# Reviewing a nanobody against the UPF0102 protein HKN81_01090

The nanobody covered a mixed surface on HKN81_01090, a UPF0102 protein from a Gammaproteobacteria bacterium. The site took in a helical face, a short loop leading into a strand, a neighbouring loop and the C-terminal tail. All structures and binding effects described here were computed, and none was measured.

Target: MAEHLESGRGAERLARTRLERGGLSWIASNYRCRLGELDLVMSDDATLVVVEVRYRRSTRLMNPCETLTAPKLRRVALATRHFVQRHRRWRDAPVRFDVVGIHGPLNDARMNWIRGAFTIDNL

Starting nanobody: EVQLVESGGGLVQAGGSLRLSCAASGSIPRDNSMGWYRQAPGKQRVVVASIGSSGSTIYSNSVKGRFTISRDNAKNTVYLQMNSLKPEDTAVYYCWLKLFVMLQYWGQGTQVTVSS

A model of the two together, with the target as the first chain:
Amino acid sequence: MAEHLESGRGAERLARTRLERGGLSWIASNYRCRLGELDLVMSDDATLVVVEVRYRRSTRLMNPCETLTAPKLRRVALATRHFVQRHRRWRDAPVRFDVVGIHGPLNDARMNWIRGAFTIDNL
Amino acid sequence: EVQLVESGGGLVQAGGSLRLSCAASGSIPRDNSMGWYRQAPGKQRVVVASIGSSGSTIYSNSVKGRFTISRDNAKNTVYLQMNSLKPEDTAVYYCWLKLFVMLQYWGQGTQVTVSS
Repeated sequence: MAEHLESGRGAERLARTRLERGGLSWIASNYRCRLGELDLVMSDDATLVVVEVRYRRSTRLMNPCETLTAPKLRRVALATRHFVQRHRRWRDAPVRFDVVGIHGPLNDARMNWIRGAFTIDNL
Repeated sequence: EVQLVESGGGLVQAGGSLRLSCAASGSIPRDNSMGWYRQAPGKQRVVVASIGSSGSTIYSNSVKGRFTISRDNAKNTVYLQMNSLKPEDTAVYYCWLKLFVMLQYWGQGTQVTVSS
């Protein structure tokens, strides 16, 4: 049975699988609101973990946080606030922001999971 | 600026109890979350419990039924009642404050040691 993988969906599935093997539980994928989008929303015990997935086909190893701009981080913060507002279980949970960088062809991809990759202190 | 001061740590025998306190001072909006993290030797800092200004609580699975978090909103103080303590609860316990989604502050930590 053959699967058809688009680059964005494929990268997110790989990231989710890696995060689940690392002990995180899935809550939502591609959460959208008017002001932003969250790639993956996961939990780590009582901590809400928002995960930004960065995919590049290039095999060159890069810091996946390098392309995260202030406007992008602001959109992530707004979407996270929207998510927490609609999911009251998580309203008072600690929030952590992770990045999963994925490089190379999806059938031979390398992954770099950065826990607590950024904070949104001044947005 | 916000400051968090923890107290109440110490040495206790397994099965015993301790009560931790953390007072937050500074310019603190009323709608906030407070809580506790802990870091055992050689391990990552992990959540223990949190509580919102409305009294809504969240507990890690490892402490449910044994620990109780509470708060005094007038004093901006959070408490952790720790019962049925186990050697596995040995850690530095950090007070934590969250404003909104993203603005998080940490205390200096207080040592809890549970002897067998």

Numbering is sequential along each chain and follows no antibody scheme. Every mutation was made in the binder, on the best design so far, called the incumbent.

## 1. S50K/L103Y

Ser50 in CDR2 hydrogen-bonded to the backbone of target Asp92, and Leu103 in CDR3 rested against target Asp121. With S50K/L103Y, predicted affinity fell steeply. No reliable binding pose emerged. Lysine may have been too long to replace serine's close hydrogen bond, though tyrosine could also have contributed.

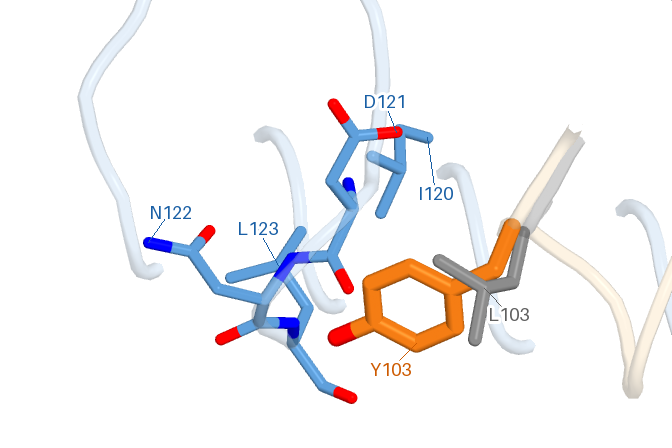
L103Y near target Ile120, Asp121, Asn122 and Leu123, with the variant laid onto the earlier pose (old side chain gray, new orange, target blue). These views use one predicted model apiece and draw its polar contacts as dashes; the text follows the consensus of the predictions, so the two can differ.

## 2. D31S/S50L

Asp31 in CDR1 formed a salt bridge with target Arg91, while Ser50 bonded to the target's Asp92 backbone. The modelled interaction suffered badly under D31S/S50L, and the binder could not be placed with confidence. Serine lacks the charge for a salt bridge and leucine has no hydroxyl, so two polar links were probably lost together.

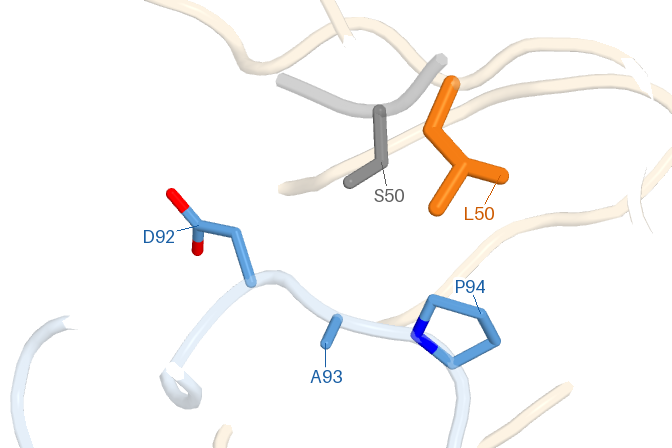
S50L beside target Asp92, Ala93 and Pro94.

## 3. Y59A/W96L

Tyr59 in CDR2 only grazed target Ala46, whereas Trp96 in CDR3 lay against target Ala93 and Pro94. The Y59A/W96L variant's predicted binding fell far short of the incumbent's, with no dependable pose. Leucine may not have covered the proline as a broad indole could, but the effect of Y59A was not separable.

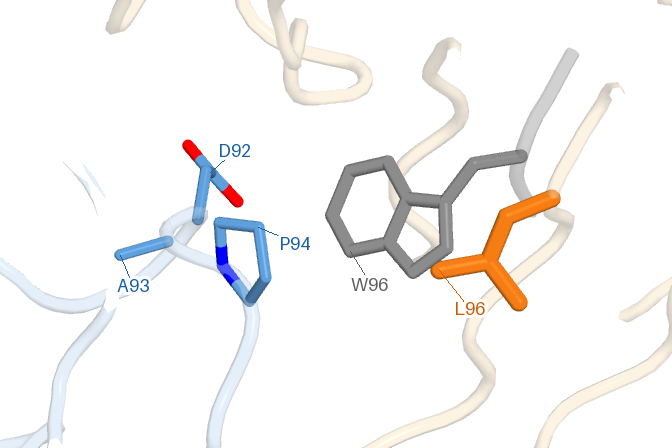
W96L beside target Asp92, Ala93 and Pro94.

## 4. D31E/S33R

In CDR1, Asp31 paired with target Arg91, and Ser33 both touched and hydrogen-bonded to target Asp92. With D31E/S33R, expected affinity dropped sharply and the docking became uncertain. Both new charges looked complementary to the target, but the longer side chains may have overshot their partners.

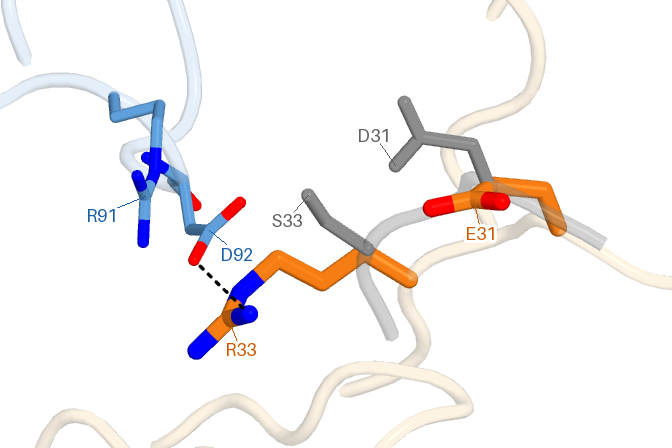
S33R and D31E near target Arg91 and Asp92.

## 5. S33W/V101A

Ser33 bonded to target Asp92, and Val101 in CDR3 leaned on the target's helical Thr80 and Arg81. The computed interaction suffered heavily with S33W/V101A, and no trustworthy pose remained. Tryptophan plausibly crowded a small polar site, while alanine offered the helix less surface.

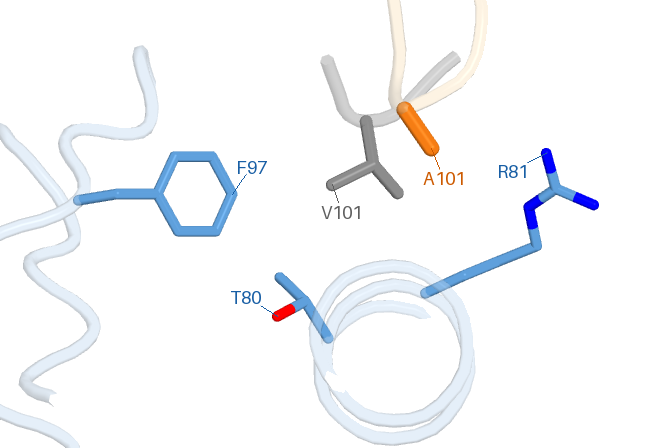
V101A near target Thr80, Arg81 and Phe97, with the variant laid onto the earlier pose.

## 6. S50M/K98V

Ser50 bonded to the backbone of target Asp92, and Lys98 in CDR3 to that of target Arg91 and Ala93. The S50M/K98V variant was predicted to underperform the incumbent by a wide margin. Its placement was unresolved. Neither new side chain could donate a hydrogen bond, which probably left this stretch of target backbone without partners.

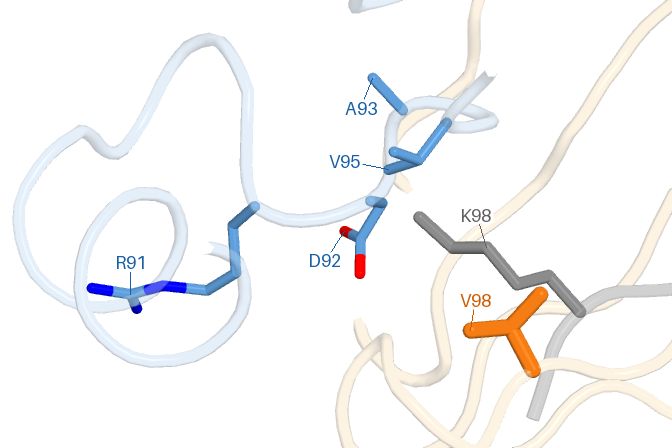
K98V near target Arg91, Asp92, Ala93 and Val95.

## 7. D31P/L103G

Asp31 supplied the salt bridge to target Arg91, and Leu103 contacted target Asp121. With D31P/L103G, modelled affinity declined severely, and no convincing complex formed. Besides removing a charge and a nonpolar contact, proline and glycine may have altered the shapes of their loops.

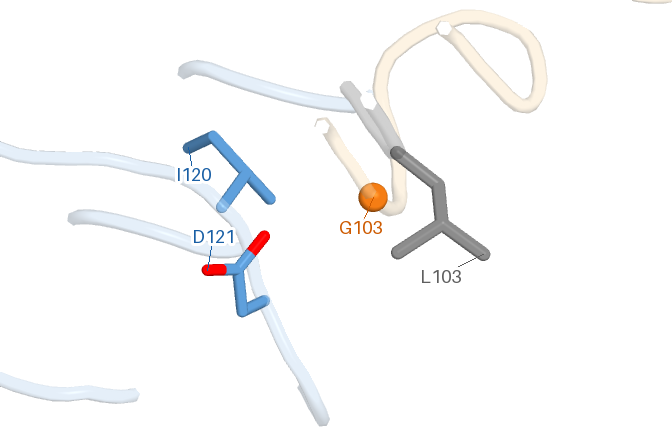
L103G beside target Ile120 and Asp121.

## 8. S33T/Y59R

Ser33 bonded to target Asp92, while Tyr59 brushed target Ala46. The predicted interaction suffered with S33T/Y59R, though less than in the preceding variants. The pose was again unreliable. Threonine kept the hydroxyl, so either its extra methyl fitted poorly or Arg59 was unwelcome.

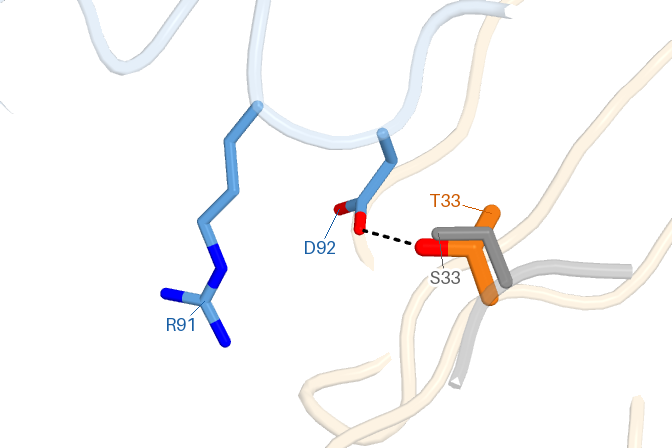
S33T beside target Arg91 and Asp92.

## 9. F100M/M102V

In CDR3, Phe100 had no consistent target contact, and Met102 touched target Ala77 and Ile120. The F100M/M102V variant's predicted binding far outperformed the incumbent's, and it became the new incumbent.

Met100 made a backbone hydrogen bond to target Arg81 and lay against that residue and target Leu123. Val102 kept both earlier contacts and added target Thr80, Arg81, Phe97 and Leu123, while the binder's Leu103 gained target Ile120 and Asn122. Compact, branched valine probably let CDR3 settle between helix and tail, with flexible methionine fitting alongside. Neither mutation was tested alone.

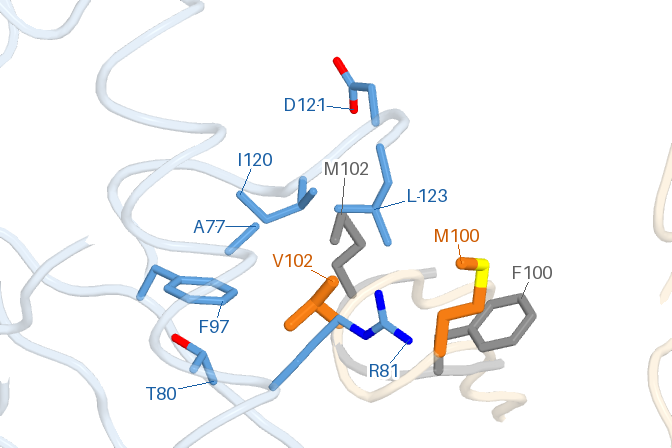
M102V and F100M among target Ala77, Thr80, Arg81, Phe97, Ile120, Asp121 and Leu123.

## 10. I51P/V102G

Ile51 in CDR2 made only glancing contact with target Asp92, while Val102 filled the pocket between the target's helix and tail. With I51P/V102G, computed affinity plunged and no credible pose was found. Glycine would have emptied the pocket, and proline may have distorted the backbone next to the binder's Ser50.

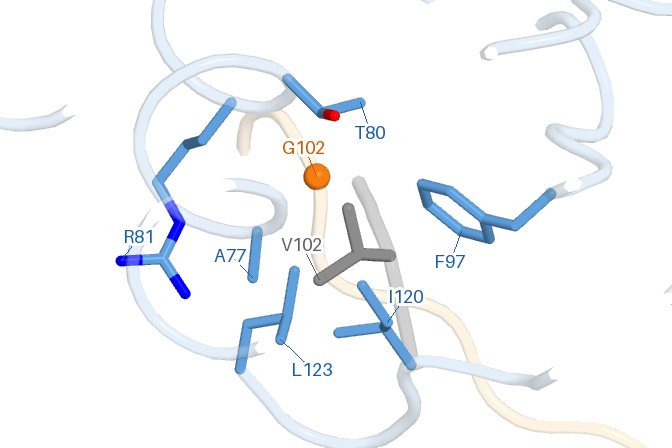
V102G among target Ala77, Thr80, Arg81, Phe97, Ile120 and Leu123.

## 11. S50W/V102L

Ser50 held the backbone of target Asp92, and Val102 sat in the pocket by target Phe97. The modelled interaction suffered greatly with S50W/V102L, leaving the pose uncertain. Leucine may have been too long, but every bulkier replacement for Ser50 had accompanied a large loss, so tryptophan alone could have been responsible.

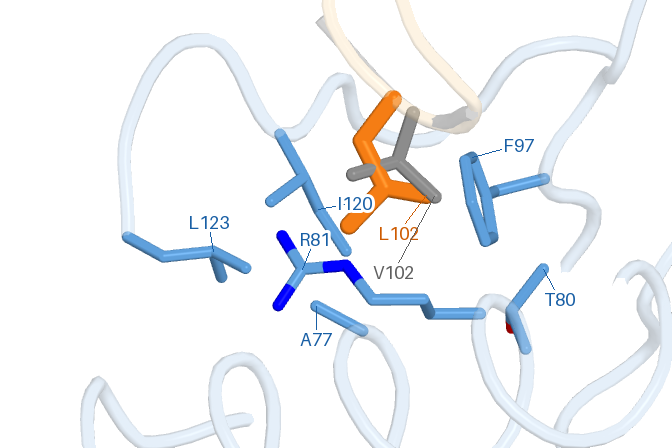
V102L among target Ala77, Thr80, Arg81, Phe97, Ile120 and Leu123.

## 12. V101A/L103N

Val101 now touched target Arg81 and Val84, and Leu103 touched target Ile120 and Asn122. The V101A/L103N variant was predicted to bind less well than the incumbent.

Ala101 kept both partners, but Asn103 only skimmed the target's tail. The binder's Met100 lost target Leu123, and its Val102 lost target Ala77 and Phe97. This suggested that nonpolar bulk beside Val102 helped seat the whole loop.

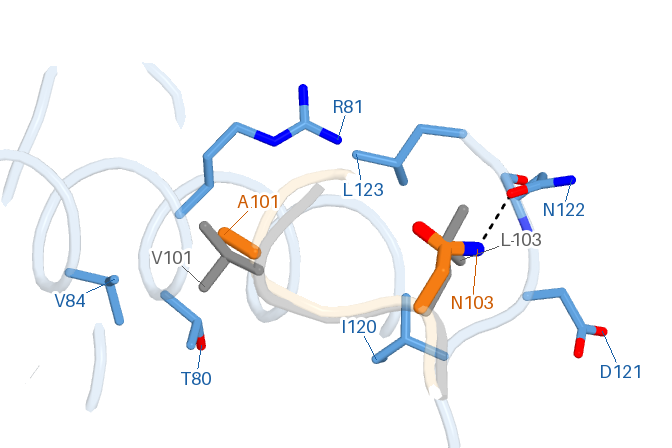
L103N and V101A near target Thr80, Arg81, Val84, Ile120, Asp121, Asn122 and Leu123.

## 13. S33D/I58R

Ser33 bonded to target Asp92, and Ile58 in CDR2 covered target Ala46, Asp92 and Ala93. With S33D/I58R, expected affinity fell. The binder adopted a different pose, in which neither new residue kept steady contact. Asp33 may have been repelled by the target's Asp92, and arginine probably suited the two alanines less well than isoleucine had.

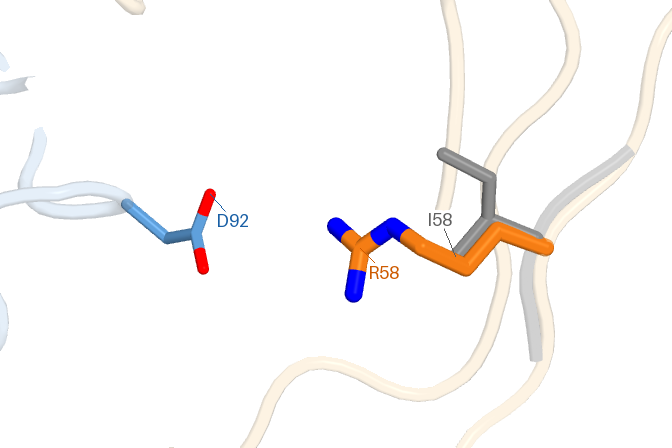
I58R near target Asp92, with the old binder laid onto the new pose.

## 14. M100S/Q104E

Met100 engaged target Arg81 and Leu123, and Gln104 in CDR3 hydrogen-bonded to the backbone of target Val95. The computed interaction suffered severely with M100S/Q104E.

Both positions disengaged, and the binder's Val102 lost target Ala77, Thr80 and Arg81. Serine probably offered too little surface, and glutamate lacked glutamine's hydrogen-bond donor. New bonds from binder Ser56 and Ser60, to target Asp92 and Asp45 respectively, did not compensate.

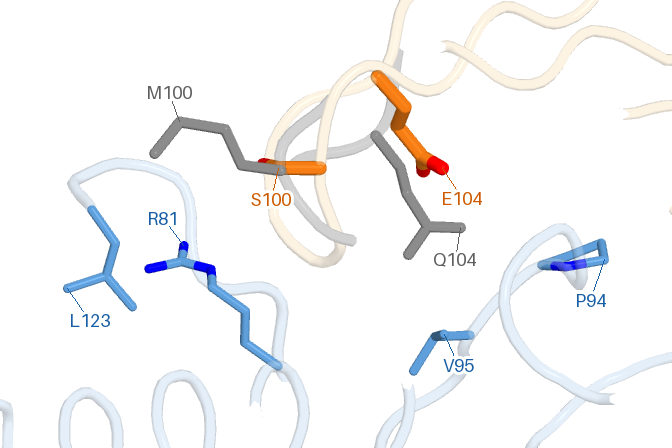
M100S and Q104E near target Arg81, Pro94, Val95 and Leu123.

## 15. V102M/L103W

Val102 occupied the pocket, with Leu103 against target Ile120 and Asn122. The V102M/L103W variant's predicted binding lagged far behind the incumbent's.

The restored Met102 reached only target Ile120, and Trp103 just grazed target Asp121. The binder's Met100 lost target Arg81, and its Trp96 lost target Ala93. The larger pair apparently kept CDR3 from seating fully.

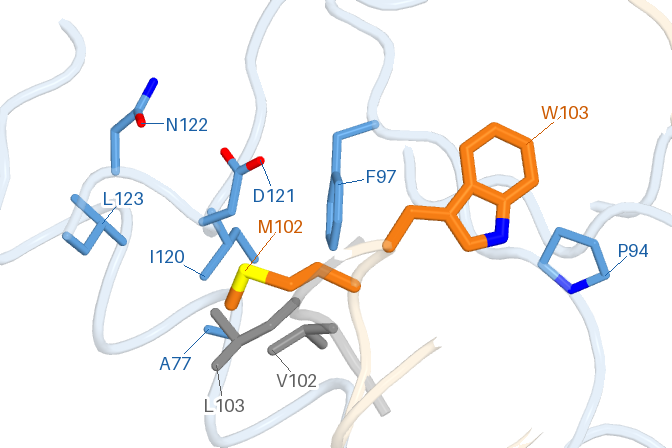
V102M and L103W near target Ala77, Pro94, Phe97, Ile120, Asp121, Asn122 and Leu123.

## 16. Y59W/L99I

Tyr59 lay at the rim by target Ala46, and Leu99 in CDR3 had no lasting target contact. With Y59W/L99I, predicted affinity rose, and the variant became the incumbent.

Trp59 only brushed target Asp45 and Ala46, and Ile99 made no steady contact. Binder Ser60 gained a hydrogen bond to target Asp45, while Met100 lost its packing against target Arg81 and Val102 lost target Ala77. These contacts did not clearly explain the gain, which may have been indirect.

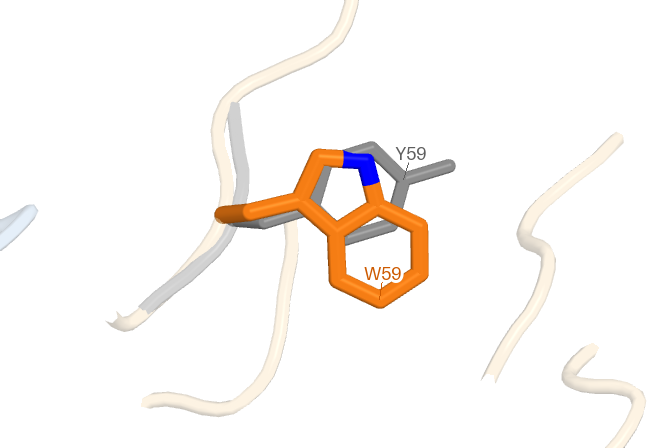
Y59W, with no target residue close enough to be drawn.

## What the target wanted

The best design carried Y59W/L99I/F100M/M102V. Its modelled interface was confident, and it was predicted to bind far better than the start.

Final nanobody: EVQLVESGGGLVQAGGSLRLSCAASGSIPRDNSMGWYRQAPGKQRVVVASIGSSGSTIWSNSVKGRFTISRDNAKNTVYLQMNSLKPEDTAVYYCWLKIMVVLQYWGQGTQVTVSS

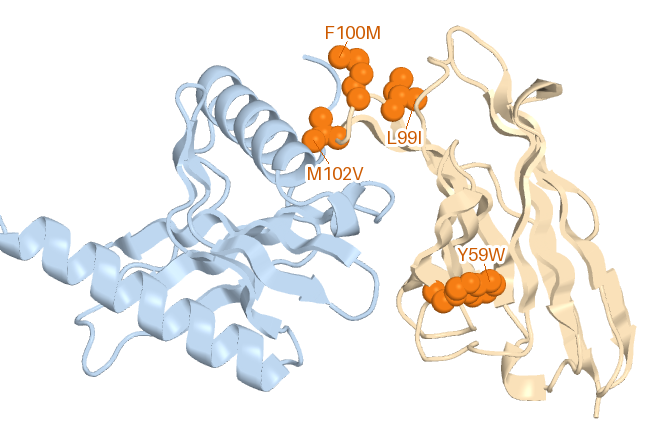
The final complex, with the target pale blue, the binder pale orange and the changed side chains as orange spheres.

Because mutations came in pairs, each preference was an inference. Around the target's Arg91 to Val95, the predictions favored precise polar partners: the binder's acidic Asp31, small hydroxyl-bearing Ser33 and Ser50, and hydrogen-bond donors Lys98 and Gln104. Binder Ile58 and Trp96 provided nonpolar cover beside them, while framework Tyr37 and Val47 met target Pro94, and Ser60 and Asn61 bonded to target Asp45.

Between the target's helix and tail, the predictions favored a compact valine at binder position 102, reaching target Phe97 and flanked by the nonpolar Met100, Val101 and Leu103. At the rim, they favored Trp59 together with Ile99. They disfavored enlarging either serine at 33 or 50, removing the polar partners, shrinking or lengthening Val102, and placing aromatic, polar or glycine residues at 103.